Substitutions in a nanobody directed at ClpS

The target was the Clp protease adaptor protein ClpS from a Chlorobiota bacterium.

Target sequence: MFLMHSTEQAPDILEIYEIETVDSQNANGNGNVILFNDDYHTFDDVIVQILKATHCSIQKAEQYTWEVHNNGKSNVFQGSIVDCLFVSAVLEEIDLKTHIEY

Starting nanobody, numbered sequentially rather than by an antibody scheme: QVQLVESGGGLVRTGGSLRLSCAASGSISKDYLFKWYRQAPGLQREWIATISVLGRVQYASSVEGRFTGSRENEETVYLYLNNLEPEDTAVYYCEVFDLRELEYYWGQGTQVTVSS

This is the structural model for those sequences.
């Protein structure tokens, strides 16, 4: 779960991530970038990084962050595989956990 | 620059209620993420609540549903303090994160004092 405020704690929990296949009916390609929850990043950090990676609206970035916080994951981007690799790379600049589904 | 004004603090008896407010001004951006903190003398600042741009609220467990945050509009939030106890005595601070400027701003705080 994302932190609601800054803290200096390191979790010892080993996390297992589920990979979900998303339907390939994307208008711009078949790829999806799935963002996963953790207990290391703040809510603020995640919103800012989603904005940087996807260029979505602030309202969308908060919605995605809330979905990850509550549901464990969110599909934050759909597009070509090349675009998904770029988005994933930007998200992972701050050690967020992502997976590309195609 | 964003200017923050907290208000609504005061002296109340145990079991009483207060409404704190935080008003932000000075930026054309309205994309504010608000947080409430409190600090008693000699203690570390304690996070109380976060009020998102969409008006969703998350609370620290220490306030056990006694406190309620709400968003009136893009620039103003409230913190309702109910069933107050002496342990709630502190200076209450509002923090804003401006999502467009990527800057944090703090108010000067408002004192809440709970007497028995």
């Amino acid at each position: 779960m994302f932190l609601m405020h800054s803290t200096e704690q390191a979790p010892d929990i080993l996390e297992i991530y589920e990979i979900e296949t998303v339907d390939s009916q994307n208008a711009n390609g078949n790829g999806n970038v799935i963002l996963f929850n953790d207990d290391y990043h703040t809510f603020d950090d995640v919103i800012v990084q989603i904005l940087k990676a996807t260029h979505c609206s602030i309202q969308k970035a908060e919605q995605y962050t809330w979905e990850v916080h509550n549901n464990g994951k969110s599909n934050v981007f759909q597009g070509s595989i090349v675009d998904c690799l770029f988005v994933s790379a930007v998200l992972e600049e701050i050690d967020l956990k992502t997976h590309i589904e195609y | 620059q964003v200017q923050l004004v907290e208000s609504g603090g005061g002296l109340v008896r145990t079991g009483g209620s207060l409404r704190l407010s935080c008003a932000a001004s000075g930026s054309i951006s309205k994309d504010y993420l608000f947080k409430w903190y409190r600090q008693a003398p000699g203690l570390q600042r304690e996070w109380i609540a976060t009020i998102s741009v969409l008006g969703r609220v998350q609370y620290a467990s220490s306030v056990e549903g006694r406190f309620t945050g709400s968003r009136e509009n893009e620039e103003t939030v409230y913190l309702y303090l109910n069933n107050l106890e002496p342990e709630d005595t502190a200076v209450y601070y509002c923090e804003v994160f401006d999502l467009r400027e990527l800057e944090y701003y703090w108010g000067q705080g408002t004192q809440v004092t709970v007497s028995s």

All structures and binding outcomes described here were predicted by computation, and none came from an assay.

Round 1 made Ser52Val + Arg56Phe in the binder's CDR2. Ser52 had hydrogen-bonded to the target's Glu62, and Arg56 had rested against its Trp66. Predicted binding went up, and this became the best design so far. The binder shifted, bringing Val52 against the target's Phe43, Ile47 and Glu62, and Phe56 against Glu62 and Trp66. The binder's Glu95 also no longer lay near the like charge of the target's Asp44. Nonpolar side chains probably suited this partly aromatic surface, although neither substitution could be credited separately.

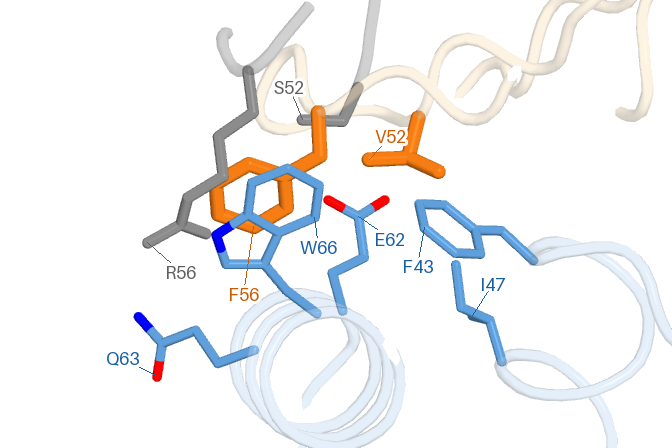
Ser52Val + Arg56Phe near the target's Phe43, Ile47, Glu62 and Trp66, with old side chains gray, new ones orange and target residues blue. These views use one predicted model apiece and draw its polar contacts as dashes; the text follows the consensus of the predictions, so the two can differ.

Round 2 tried Arg100Asn in CDR3, where the arginine had no stable contact with the target. The computed result was essentially unaffected binding, and Arg100 stayed. Asparagine made no lasting contact either, so the exchange apparently had little to disturb.

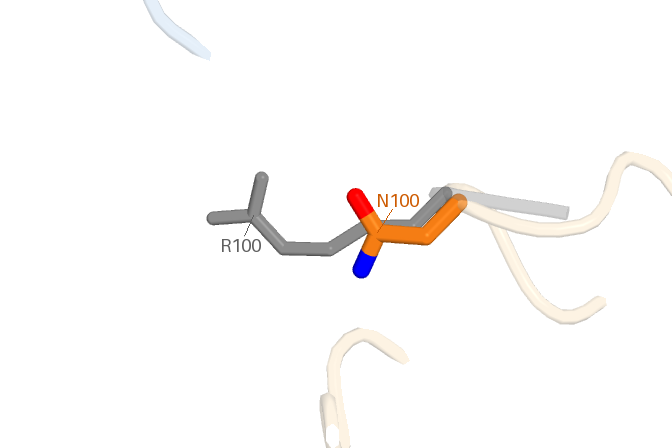
Arg100Asn, with no target residue near enough to be drawn.

Round 3 combined Leu33Ile + Asp98Asn. Leu33, in CDR1, had touched the target's Asp44, while Asp98, in CDR3, had no consistent partner. Given this pair, the binder was expected to bind better, and both were carried forward. Ile33 still touched Asp44, Asn98 remained unengaged, and the binder's Arg100 now met the target's Ile58. Removing a negative charge may have helped against an acidic target, but the contacts did not reveal which substitution mattered.

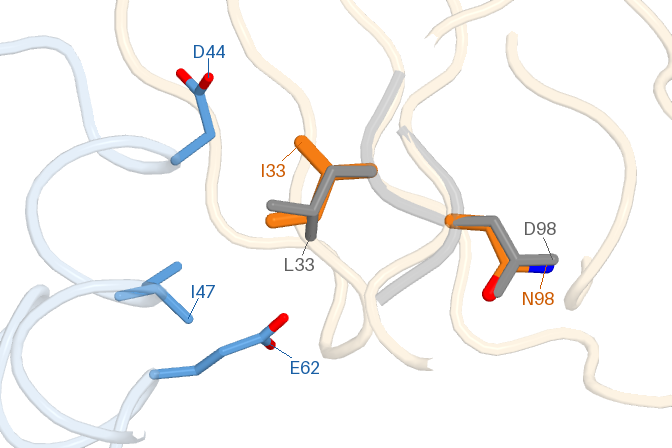
Leu33Ile + Asp98Asn, with the target's Asp44, Ile47 and Glu62.

Round 4 tested Leu54Ile + Phe56Tyr in CDR2. Leu54 had lain along the target's Gln59, Glu62 and Gln63, with a backbone hydrogen bond to Glu62, and Phe56 had covered Glu62, Gln63 and Trp66. Against the best design so far, the pair sharply lowered predicted affinity and was dropped. No reliable binding orientation emerged. Either branching closer to the backbone at 54 or the added hydroxyl at 56 might have spoiled a close fit.

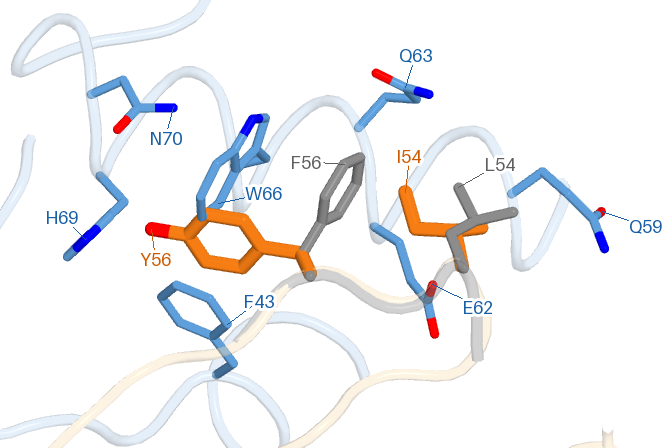
Leu54Ile + Phe56Tyr laid onto the earlier pose, near the target's Gln59, Glu62, Gln63 and Trp66.

Round 5 introduced Val52Ala + Phe56Arg. Val52 had sat against the target's Phe43, Ile47 and Glu62, and Phe56 against Glu62, Gln63 and Trp66. Modelling suggested much poorer binding, and the pair was discarded. The binder could not be placed with confidence, plausibly because a smaller side chain and a charged one together removed much of CDR2's nonpolar surface.

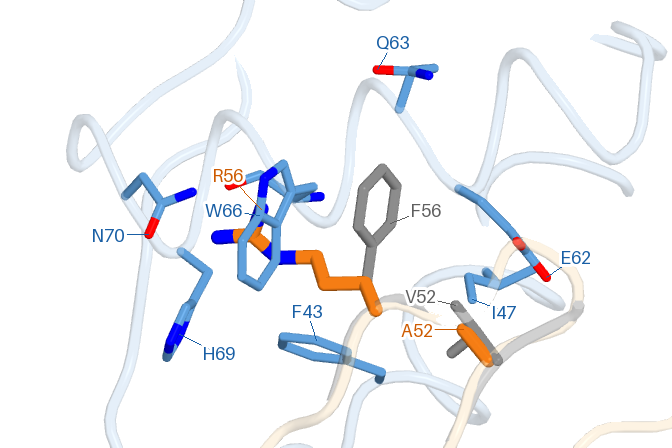
Val52Ala + Phe56Arg laid onto the earlier pose, near the target's Phe43, Ile47, Glu62 and Trp66.

Round 6 made Val52Leu + Phe56Arg, replacing the same residues facing the target's Phe43, Ile47, Glu62, Gln63 and Trp66. Predicted binding went down steeply, and neither was kept. Leu52 reached Trp66 but lost Ile47, while Arg56 touched only Trp66. The binder's Glu95 again approached the target's Asp44, a potential repulsion. Arg56, shared with the preceding round, was a suspect, though leucine could also have contributed.

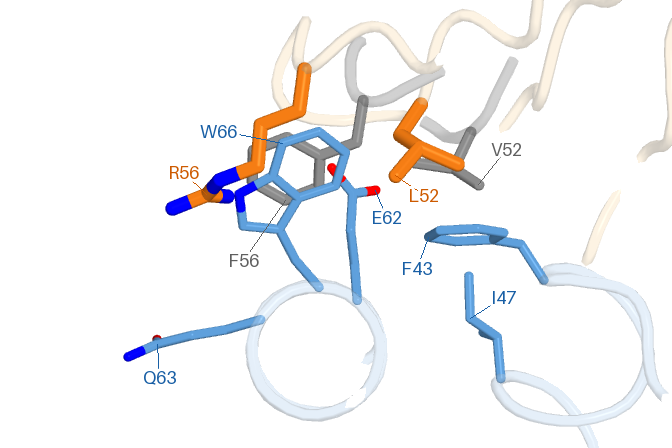
Val52Leu + Phe56Arg, with the target's Phe43, Ile47, Glu62, Gln63 and Trp66.

Round 7 tried Val57Pro in CDR2, where the valine only grazed the target's Phe43 and Trp66. The computed result was far poorer binding, so valine remained. No dependable complex was found. Proline restricts the backbone and lacks an amide hydrogen, so it may have distorted the segment carrying the binder's Phe56 and Gln58.

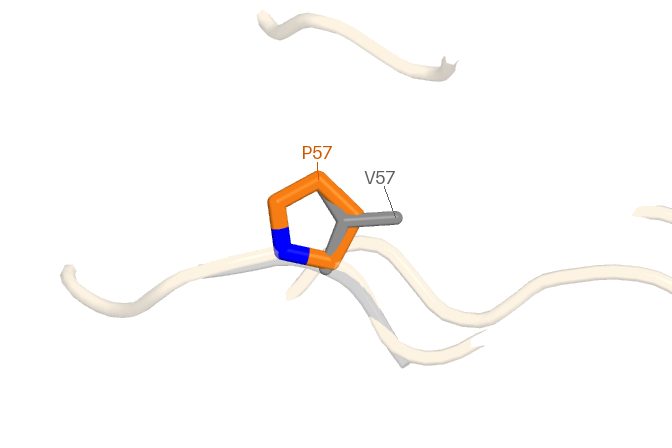
Val57Pro laid onto the earlier pose, with no target residue close enough to appear.

Round 8 combined Gln58Tyr + Leu99Tyr. The binder's Gln58, in CDR2, had hydrogen-bonded to the target's backbone at His41 and Phe43 and leaned on Thr42 and Phe43. Leu99, in CDR3, had touched the target's Ile58. With both tyrosines, the binder was expected to bind much worse, and they were set aside. Tyr58 met the target's Phe43 and Trp66, while Tyr99 hydrogen-bonded to Asp44 and spread across Ile47, Val48, Ile58 and Glu62. However, the binder's Ile33, Trp47 and Val52 lost contact with the target's Asp44, Thr42 and Phe43, respectively. The new contacts seemed to come at the expense of the existing fit.

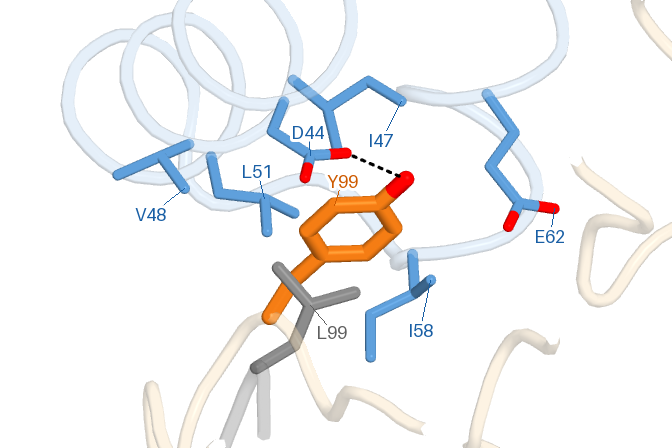
Leu99Tyr, with the target's Asp44, Ile47, Val48, Ile58 and Glu62.

Round 9 tested Gln58Tyr alone, again replacing the glutamine bonded to the target's His41 and Phe43 backbone. It kept predicted affinity near that of the best design so far and was not adopted. Tyr58 lay against the target's Phe43, Trp66 and His69 and hydrogen-bonded to the Trp66 backbone, apparently compensating for what was lost. This pointed to Leu99Tyr as the main liability in round 8, at least alongside Tyr58.

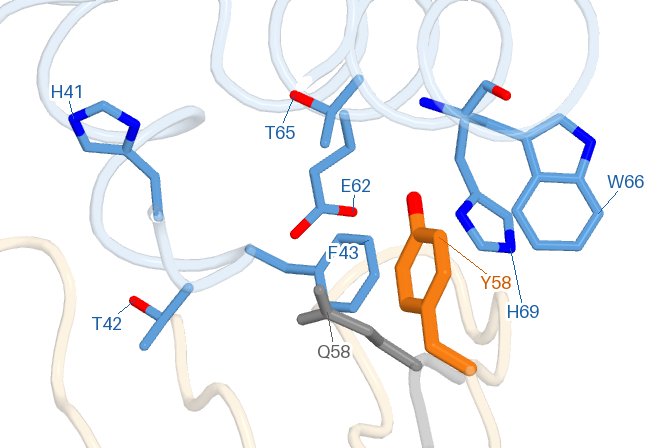
Gln58Tyr, with the target's His41, Phe43, Trp66 and His69.

Round 10 introduced Phe97Gly in CDR3, where the ring had rested on the target's Val48. Modelling suggested much poorer binding, and the substitution was rejected. The binder had no convincing placement. Glycine probably left a gap and made the loop more flexible.

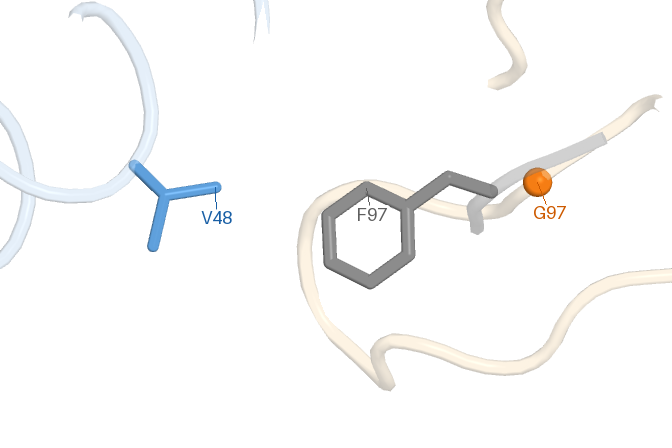
Phe97Gly, with the target's Val48.

Round 11 made Asp31Asn + Phe56Leu. Asp31, in CDR1, had touched the target's Ile58, and Phe56 its Glu62, Gln63 and Trp66. Predicted binding fell greatly, and the pair was dropped. Asn31 preserved the Ile58 contact, but Leu56 retained only Trp66. Leucine may have covered this helix less well than a flat ring, although an effect of Asn31 could not be excluded.

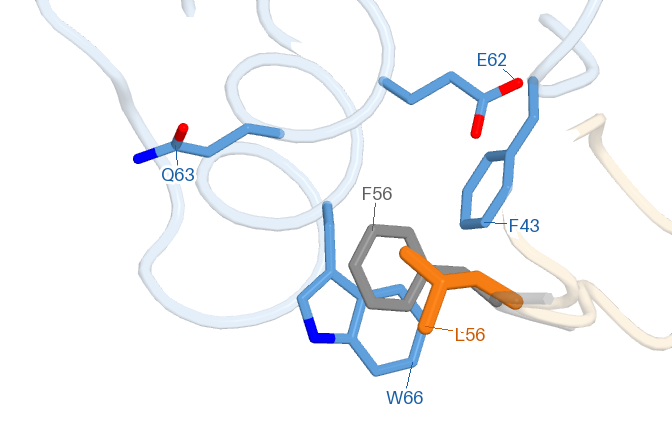
Phe56Leu, with the target's Phe43, Glu62, Gln63 and Trp66.

Round 12 tried Phe56Arg alone, replacing the ring that lay over the target's Glu62, Gln63 and Trp66. The computed result was far poorer binding, and Phe56 stayed. No trustworthy pose was obtained. The starting design had accommodated arginine, but the altered interface apparently depended on the ring. This substitution could by itself have accounted for the losses in rounds 5 and 6.

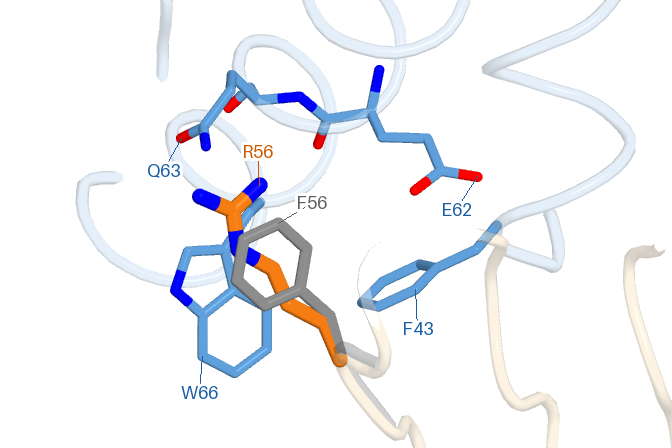
Phe56Arg laid onto the earlier pose, near the target's Phe43, Glu62, Gln63 and Trp66.

Round 13 combined Asp31Ser + Phe56Tyr, changing the residue beside the target's Ile58 and the one over Glu62, Gln63 and Trp66. Given these, the binder was expected to bind far worse, and neither was retained. Its orientation was unresolved, as in round 4. The shared Tyr56 suggested that a hydroxyl fitted poorly there, but tyrosine was never tested alone.

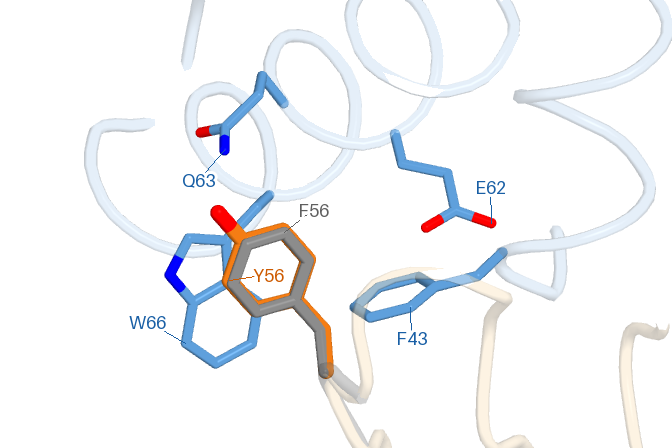
Phe56Tyr laid onto the earlier pose, near the target's Phe43, Glu62, Gln63 and Trp66.

Round 14 tested Phe97Leu at the CDR3 position touching the target's Val48. It greatly raised predicted affinity and gave a new best design so far. Leu97 itself only brushed the target's Asp44 and Val48, but the binder's Ile33, Lys35 and Leu102 gained contacts with the target's Ile47, Thr42 and Val48, respectively. Phe56 lost its contact with the target's Gln63. Leucine probably let its neighbors settle closer while still supplying the nonpolar bulk that glycine had lacked.

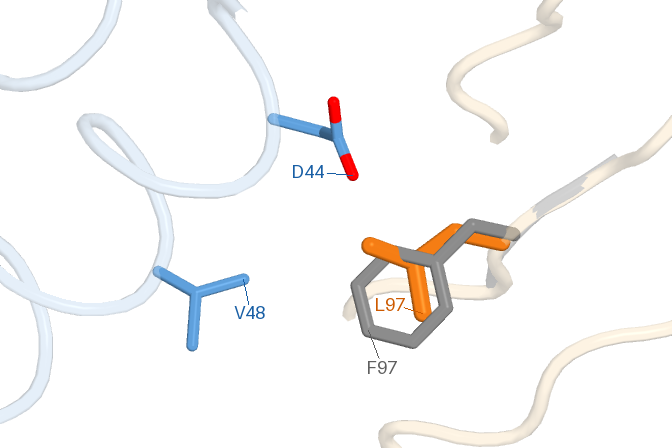
Phe97Leu, with the target's Asp44 and Val48.

Round 15 applied Val52Ala + Phe56Arg to the design carrying Leu97. Val52 had contacted the target's Phe43, Ile47 and Glu62, and Phe56 its Glu62 and Trp66. Modelling suggested much poorer binding, and the pair was discarded. Again no credible pose emerged, so Leu97 apparently could not offset the lost CDR2 packing.

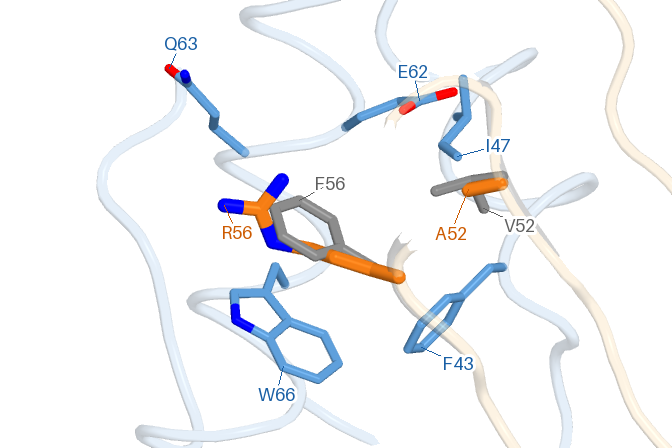
Val52Ala + Phe56Arg laid onto the earlier pose, beside the target's Phe43, Ile47, Glu62 and Trp66.

Round 16 made Leu54Tyr + Arg100Ile. Leu54 had rested on the target's Gln59 and Glu62, and Arg100 on its Ile58. Predicted binding went down markedly, and neither was kept. Tyr54 preserved leucine's contacts and added Ile58, which Ile100 scarcely reached. The binder shifted, and its Gln58 and Tyr104 lost hydrogen bonds to the target's His41 backbone and Asp44, respectively. The larger ring may have displaced the binder, though the loss of arginine could also have mattered.

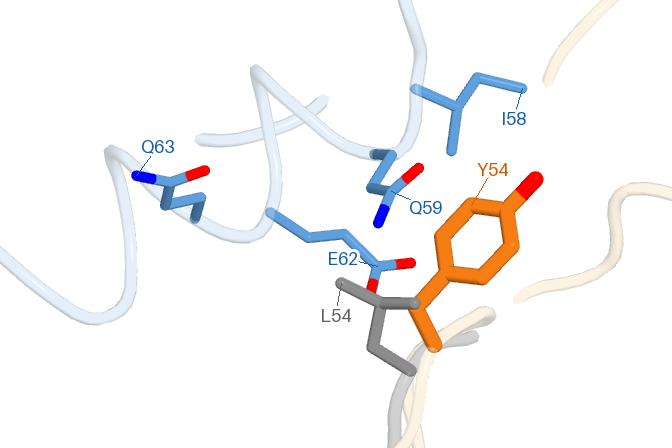
Leu54Tyr, with the target's Ile58, Gln59, Glu62 and Gln63.

Round 17 tried Asp31Leu + Leu54Arg. Asp31 had met the target's Ile58, and Leu54 its Gln59 and Glu62. The computed result was much poorer binding, and both were dropped. Leu31 still touched Ile58. Arg54 kept the backbone hydrogen bond to Glu62 but formed no salt bridge and lost Gln59. As the binder moved, its Val53 left the target's Ile58 and its Phe56 left Glu62. Shape may have mattered more here than complementary charge, although the substitutions were not separated.

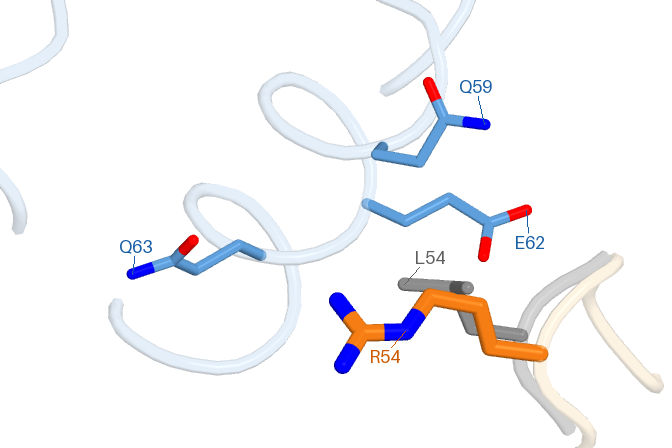
Leu54Arg, with the target's Gln59, Glu62 and Gln63.

Round 18 introduced Leu99Arg in CDR3, where leucine had nestled against the target's Ile47 and Ile58. With arginine, the binder was expected to bind far worse, so Leu99 stayed. No reliable complex was predicted. A long, charged side chain probably fitted this nonpolar patch badly, and the earlier tyrosine result also suggested limited room.

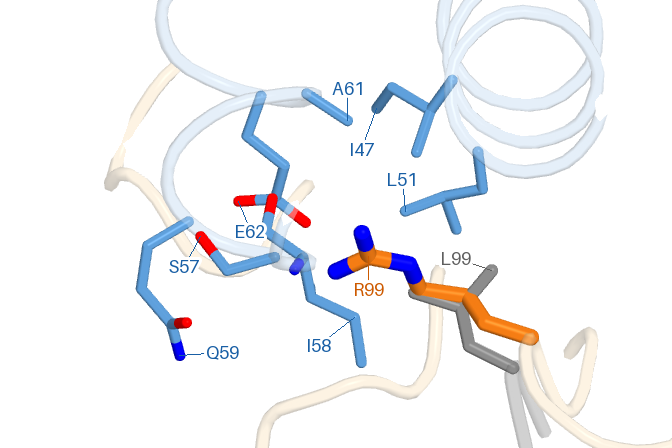
Leu99Arg laid onto the earlier pose, near the target's Ile47, Leu51, Ile58 and Glu62.

The best design overall came from round 14 and carried Leu33Ile + Ser52Val + Arg56Phe + Phe97Leu + Asp98Asn. It was predicted to bind far better than the starting nanobody, with a confidently modelled interface.

Final sequence: QVQLVESGGGLVRTGGSLRLSCAASGSISKDYIFKWYRQAPGLQREWIATIVVLGFVQYASSVEGRFTGSRENEETVYLYLNNLEPEDTAVYYCEVLNLRELEYYWGQGTQVTVSS

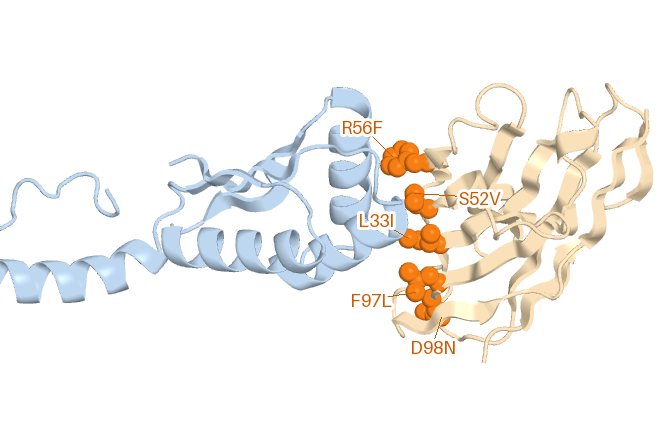
The whole final complex, with the target pale blue, the binder pale orange and side chains that differ from the start as orange spheres.

Taken together, the predictions favored closely fitted nonpolar side chains against the target's helices. The clearest preferences in the binder were phenylalanine at 56 over the target's Glu62 and Trp66, leucine at 99 against Ile47 and Ile58, and medium-sized leucine at 97 near Val48. The favored design also placed Val52 against the target's Phe43 and Ile47, Ile33 against Asp44 and Ile47, and Leu54 along Gln59 and Glu62, though these were only varied in pairs.

Polar contacts complemented this packing. The binder's Lys35 formed a salt bridge and its Tyr104 a hydrogen bond with the target's Asp44, while the backbone of its Val53 and Leu54 bonded to the target's Glu62. Binder position 58 accepted either glutamine or tyrosine, each bonding to the target's backbone, and position 100 tolerated asparagine when it was out of contact. The predictions argued against arginine at 56 or 99, proline at 57 and glycine at 97. On the weaker evidence of paired substitutions, they also disfavored tyrosine at 56 or 99, leucine at 56, and the replacements tried for Asp31, Val52 and Leu54.